Tuning a nanobody against an IDEAL domain-containing protein

Target, an IDEAL domain-containing protein from Bacillaceae: MDLIVSSENGIKVECLEYGYKKENLVSHSKTLQCGDVLTVSNKGKYVVGVGWFVLISVNKKIKDYMWTKELEEAIHSNKTMPIIDCMLDYFNVSFQLDRALESRNKQLFLSLSEKKTKLSFLYNRISGKLPVGL

Starting nanobody: QVQLQESGGGLVQAGGSLRLSCAASGSTSNIDIMGWYRQAPGKQRELVAVIGNTQSLYADSVKGRFTISRDNAKNTVYLQMDSLRPEDTAVYYCNAISLGGSFKQYWGQGTQVTVSS

In silico complex, binder last:
């Protein structure tokens, strides 16, 4: 399943370096940025007293074992979303923006334009029109 | 790769109905989003409807008249077009988007829909 980070402030996740239990865990914190595409694998490592870390590819390049508790929290708090849902949101706002322009609703138009700008950024990251790491 | 073949276009009187079909062949297991676009003479191509896994979206100009549906067993997307108007006259194009691995977009060759008054 591929996710995109949709939070403007990104998300902060703990990444496993080594260790198999709480007493010998070495980890580091990583900030995933808005527009990062996350590929969640089925590979995991269990750390006794802490829980599961899952292997995640960021933008199909960097792979880290990330703490699943924080990823689940990010999903439930809408800081990440499936890329399919992001694409559908982009199409939906595009339809609504055309309607708001035709109806001369200035407040709705401005609100949808701001939403469209963010969704266009995410769409371009998914489609490869705006390369990551620039 | 994926090949898209549209069918069901033609000439119809205003107020009539048509059902467009688009069959996908090839490596179809990774198609995530399908849709219909249209292009009238002298106009830019516009998005008419899209369908994902559970959600369908429509342009306001066709809401209540057009219905997009998908048969995953046949790898086919449909556009049921009811209460047709002359302004619906266009070439209709099938579109598919695959998000597995890398972003890929596929287009059909188009089918003509002509609505006479």

The site is mainly helical. The starting binder's three CDR loops and part of its framework cover the target's I83 to R99 stretch, with CDR3 also reaching target K60, I126 and S127. Numbering runs sequentially along each chain rather than following an antibody scheme. All structures and outcomes are computed predictions, and real binding may differ.

Mutations are always in the binder. Each variant is built on and compared with the baseline, the best design so far.

Is the L57I variant a stronger binder than the baseline?

Prediction: No, weaker. Binder L57, in CDR2, rests on target L88, N92 and F95. Isoleucine is equally hydrophobic but branches nearer the backbone, which may fit this patch poorly. The variant has no reliable pose to confirm that.

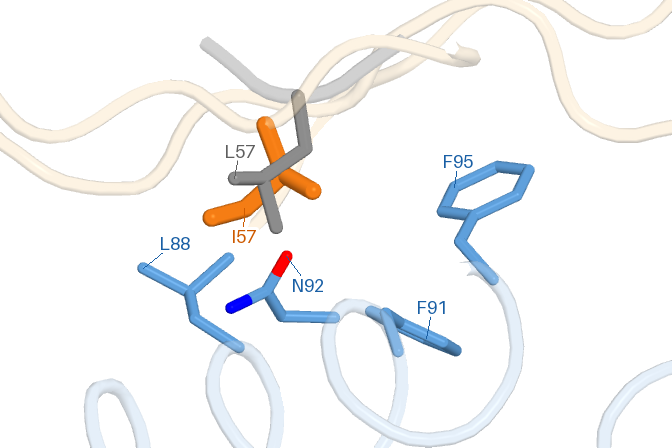
L57I beside target L88, F91, N92 and F95, with the old side chain gray, the new one orange and the target's residues blue. Dashes in these pictures mark polar contacts in a single prediction; some don't hold up in repeat predictions, and the text doesn't count them.

How does I97V change binding to the target?

Prediction: It erodes binding. Binder I97, in CDR3, lies against target M87. The variant cannot be placed with confidence, but the shorter valine may fall short of this nonpolar surface.

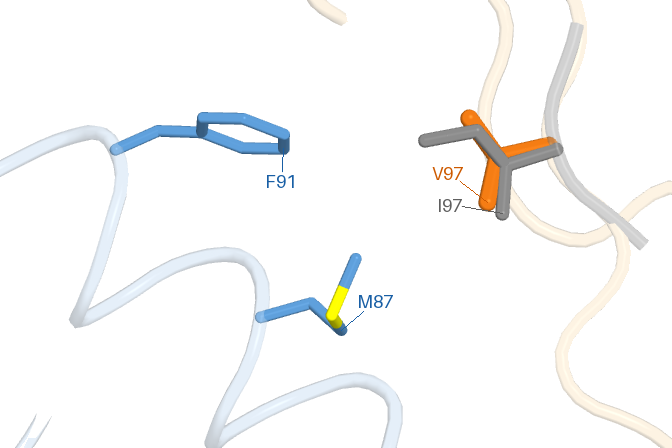
I97V, overlaid on the earlier pose, near target M87 and F91.

How does the D32Y, Y58W, S102Y variant fare against the baseline?

Prediction: It fares worse. The original residues, one in each CDR, only graze target I84, F95 and K60, respectively. All three grow bulkier, but the resulting pose is uncertain and no single mutation can be blamed.

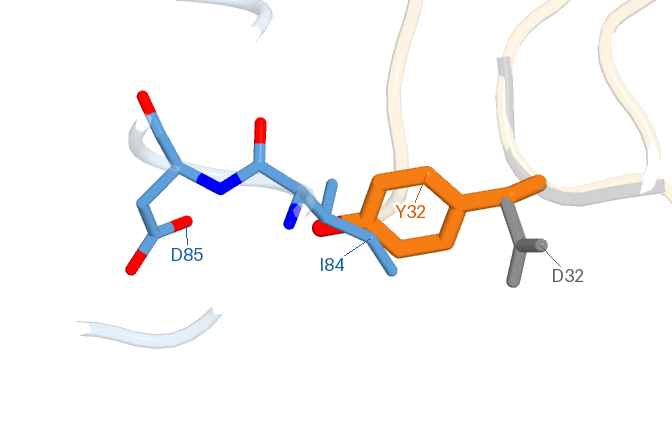
D32Y, overlaid on the earlier pose, near target I84 and D85.

Does L57F make a stronger binder than the baseline?

Prediction: Yes, stronger. Phenylalanine keeps leucine's contacts with target L88, N92 and F95, while binder I33, in CDR1, gains contact with target L88. The broad ring probably covers this largely hydrophobic patch more fully. L57F joins the baseline.

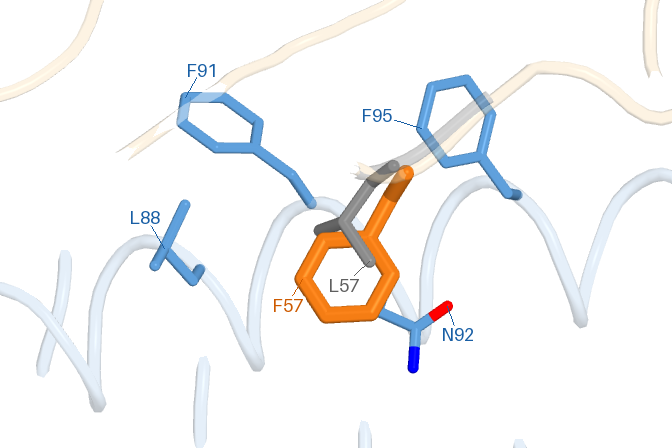
L57F among target L88, F91, N92 and F95.

What do D32V, Y58L and G101D together do to binding?

Prediction: They erode it. In the baseline, binder D32 leans on target I84, binder Y58 brushes target F95, and the backbone of binder G101 hydrogen-bonds to target K60. An aspartate near that lysine might seem attractive, but no dependable pose emerges to explain the result.

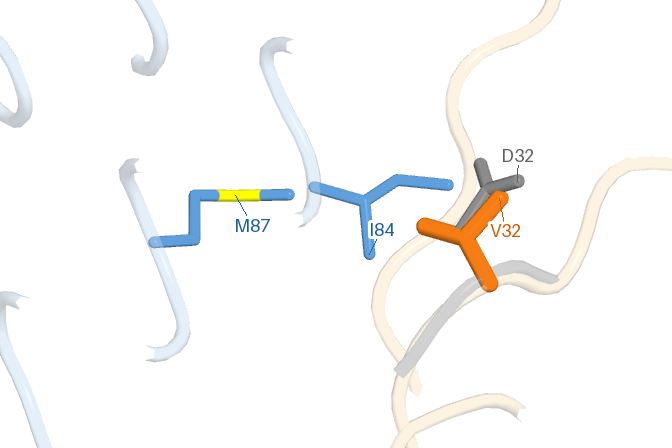
D32V beside target I84 and M87.

How does the G101Y variant compare with the baseline?

Prediction: It fares worse. The backbone hydrogen bond from this CDR3 position to target K60 survives, so the contacts do not explain the decline.

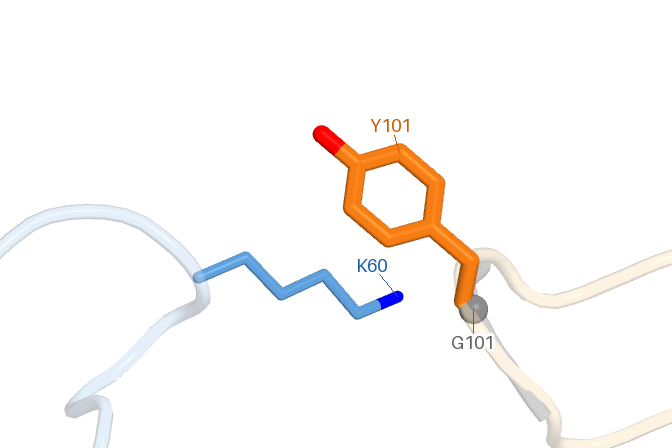
G101Y next to target K60.

Is the S102V variant a stronger binder than the baseline?

Prediction: No, weaker. The serine skims target K60, whereas valine makes no lasting contact. Elsewhere, binder I33 gains packing on target F91, but framework D60 loses its salt bridge to target R99, which may account for the cost.

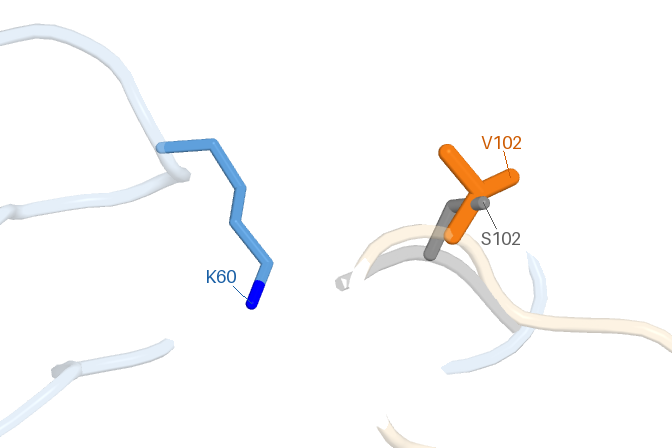
S102V near target K60.

How does L99I change binding?

Prediction: It erodes binding sharply. Binder L99, in CDR3, sits against target I83 and I84. The variant has no trustworthy pose, but since the two side chains are isomers, shape probably matters more here than hydrophobicity alone.

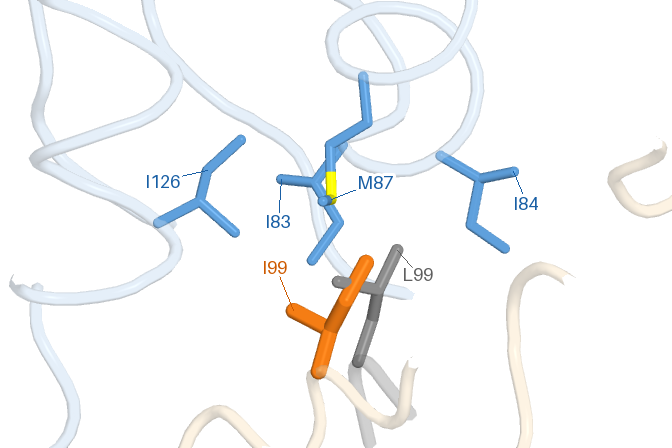
L99I with target I83, I84, M87 and I126.

How does the D32N, F57K, S102G variant fare?

Prediction: It fares far worse. The original residues meet target I84, the L88, N92 and F95 patch, and, faintly, K60. Placing charged lysine on that patch is a plausible culprit, though three mutations and an unresolved pose leave the cause open.

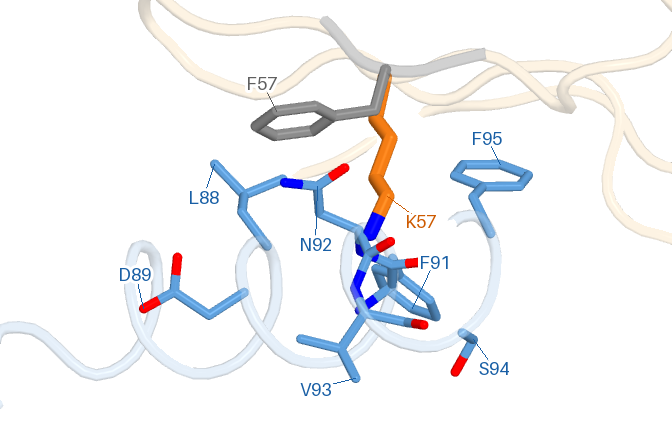
F57K, overlaid on the earlier pose, near target L88, F91, N92 and F95.

Does Q55R make a stronger binder than the baseline?

Prediction: Yes, much stronger. Binder Q55, in CDR2, hardly reaches target L88. Arginine lies along that leucine, forms salt bridges with target D85 and D89, and hydrogen-bonds to the D85 backbone. Its long stem and positive tip appear well matched to a hydrophobic spot flanked by acids. Binder V50 also gains contact with target L88, and binder F103 with target K129. Q55R is carried forward.

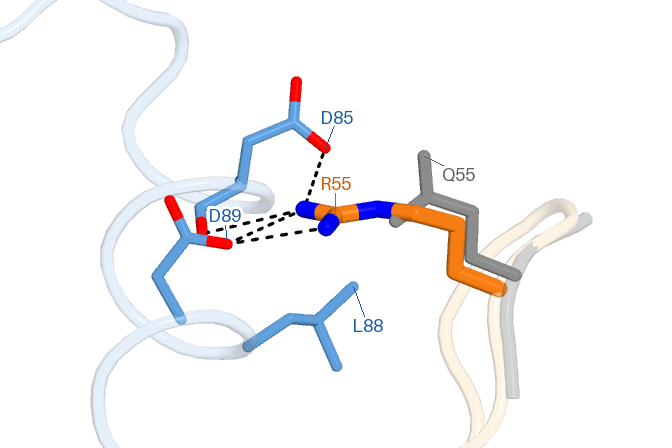
Q55R with target D85, L88 and D89.

What do F57L, G101Y and F103Y together do to binding?

Prediction: They erode it. Leucine 57 loses target F95, and tyrosine 101 only grazes target K60 where glycine made a hydrogen bond. Binder F103, in CDR3, touches target M87, I126, S127 and K129, but tyrosine keeps only S127. Binder I33 also loses target L88. Thinner packing probably outweighs the relief of binder K63 no longer sitting near positive target R99.

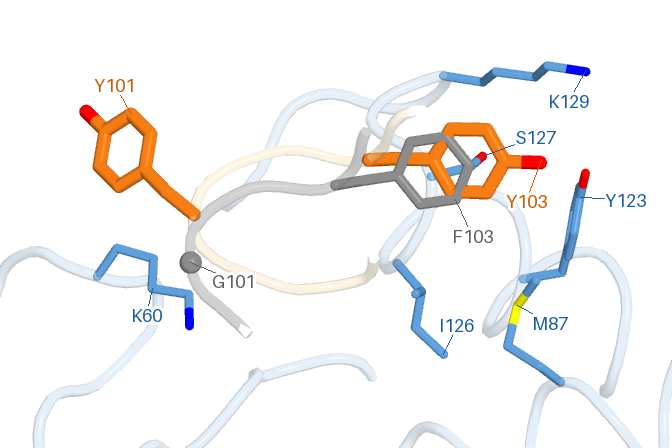
F103Y and G101Y near target K60, M87, I126, S127 and K129.

How does the V50H variant compare with the baseline?

Prediction: It fares far worse. Binder V50, in CDR2, nestles against target L88 and F91. A larger, polar histidine probably suits this greasy spot badly, although the variant's placement is uncertain.

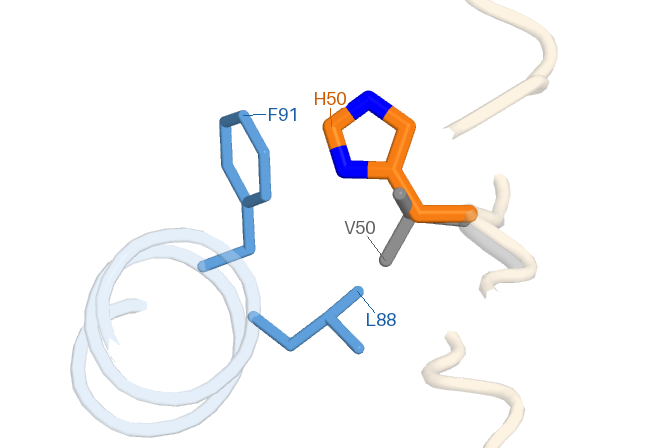
V50H, overlaid on the earlier pose, beside target L88 and F91.

Is the F103P variant a stronger binder than the baseline?

Prediction: No, much weaker. Proline removes the ring spanning target M87, I126, S127 and K129 and also constrains the CDR3 backbone. Either could explain why no convincing pose is found.

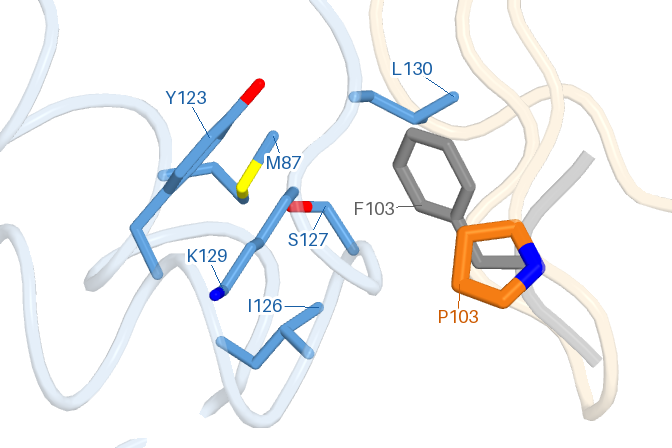
F103P near target M87, I126, S127 and K129.

How does L99F change binding?

Prediction: It erodes binding sharply. Binder L99 now contacts target I83, I84 and M87. Phenylalanine, like isoleucine before it, yields no reliable pose, suggesting a space closely fitted to leucine.

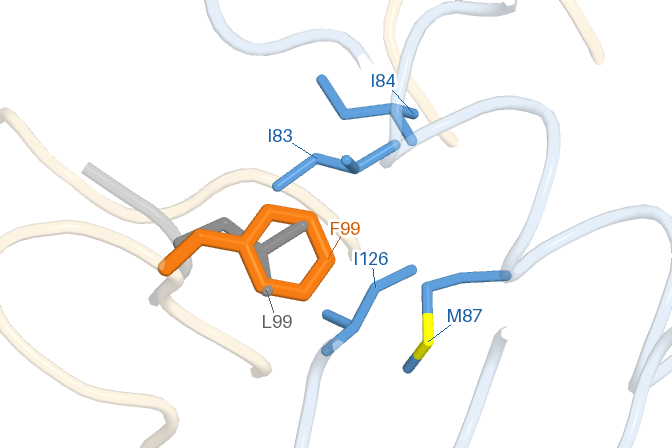
L99F with target I83, I84, M87 and I126.

How does the S56K, F57L, F103Y variant fare?

Prediction: It fares worse. Position 56, in CDR2, makes no lasting contact as either serine or lysine. Leucine 57 again loses target F95, and tyrosine 103 keeps target I126 and S127 but drops M87 and K129. Either loss could contribute.

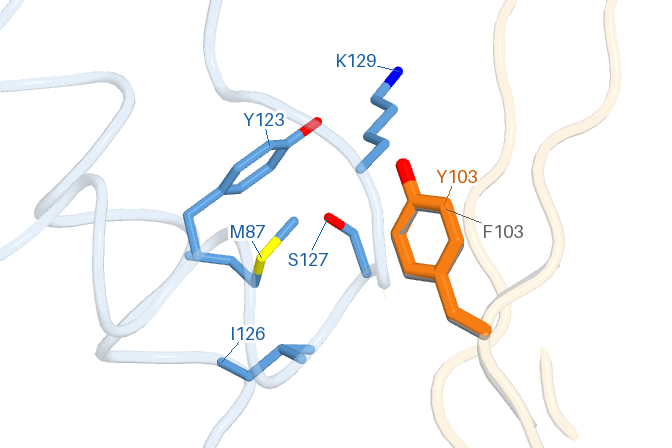
F103Y near target M87, I126, S127 and K129.

Is the G101Y, F103Y, Q105E variant a stronger binder than the baseline?

Prediction: Yes, stronger. In CDR3, binder Q105 only brushes target K129, whereas glutamate forms a salt bridge with it. Tyrosine 103 holds target I126, S127 and K129 but loses M87, and tyrosine 101 gives up the hydrogen bond to target K60. The new charge pair is a plausible source of the gain, though Q105E is not tested alone. All three mutations enter the baseline.

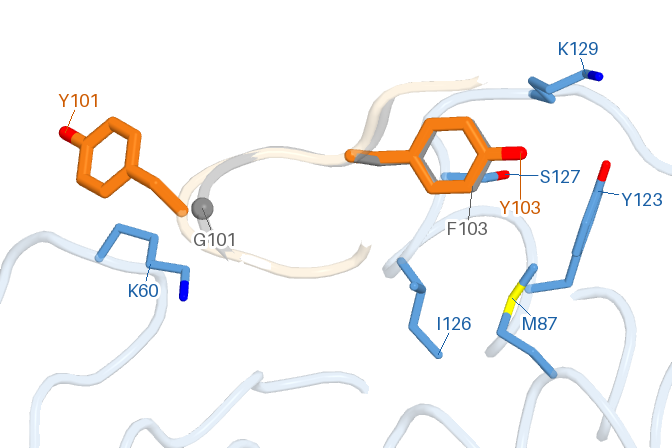
F103Y and G101Y with target K60, M87, I126, S127 and K129.

What does Y103L do to binding?

Prediction: It erodes binding severely. Binder Y103 lies across target I126, S127 and K129, and leucine gives no dependable pose. Together with the proline result, this suggests the position needs a broad aromatic face.

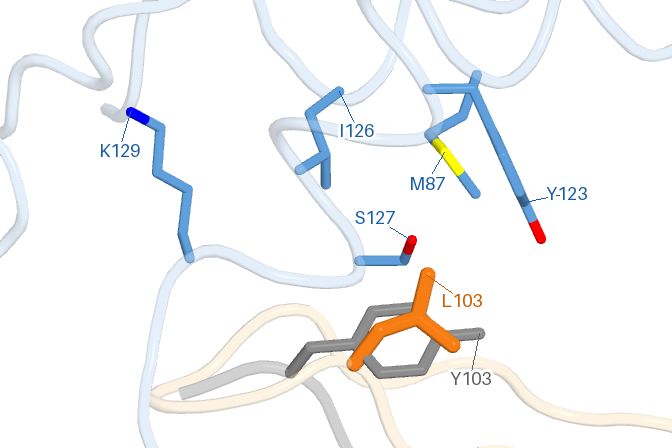
Y103L near target I126, S127 and K129.

How does the D32E, I51Y, Y58R variant compare with the baseline?

Prediction: It fares worse. Glutamate 32 stays on target I84. In CDR2, position 51 loses its faint touch on target L88, while position 58 still grazes target F95 but no longer R99. Binder N53 gains packing on target I84 and a hydrogen bond to D85, and binder Y103 reaches target M87, but binder R55 loses its bond to the D85 backbone. These mixed changes give no clear cause.

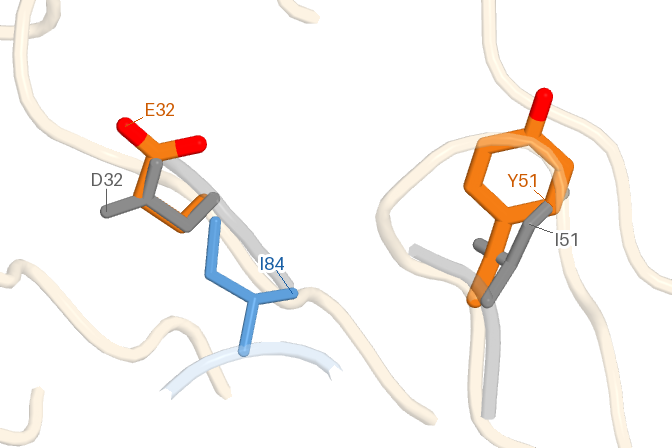
D32E and I51Y shown with target I84.

The best design overall carries Q55R, L57F, G101Y, F103Y and Q105E. It is predicted to bind far better than the start, with a confidently modelled interface.

Final nanobody: QVQLQESGGGLVQAGGSLRLSCAASGSTSNIDIMGWYRQAPGKQRELVAVIGNTRSFYADSVKGRFTISRDNAKNTVYLQMDSLRPEDTAVYYCNAISLGYSYKEYWGQGTQVTVSS

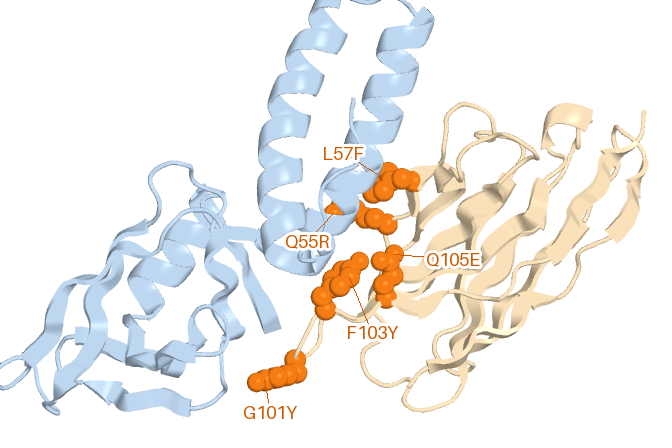
The whole final complex, with the target pale blue, the binder pale orange and the side chains that differ from the start as orange spheres.

The predictions favor a closely fitted hydrophobic core over target I83, I84, M87, L88, F91 and F95. Binder I33, L47, V50, A59, I97 and L99 supply it, joined by phenylalanine at 57. A second patch, around target I126 and S127, prefers phenylalanine or tyrosine at binder 103.

Around that core, they favor complementary charges: arginine at binder 55 for target D85 and D89 and, less certainly, glutamate at binder 105 for target K129. Tyrosine at binder 101 helps in no isolated test, and in the final design it is the backbone of binder G100 that bonds to target K60.

They disfavor isoleucine at binder 57 or 99, shortening at 97, histidine at 50, extra bulk at 99, and proline or leucine at 103. On this target, even swaps between similar hydrophobic side chains can carry a large predicted cost.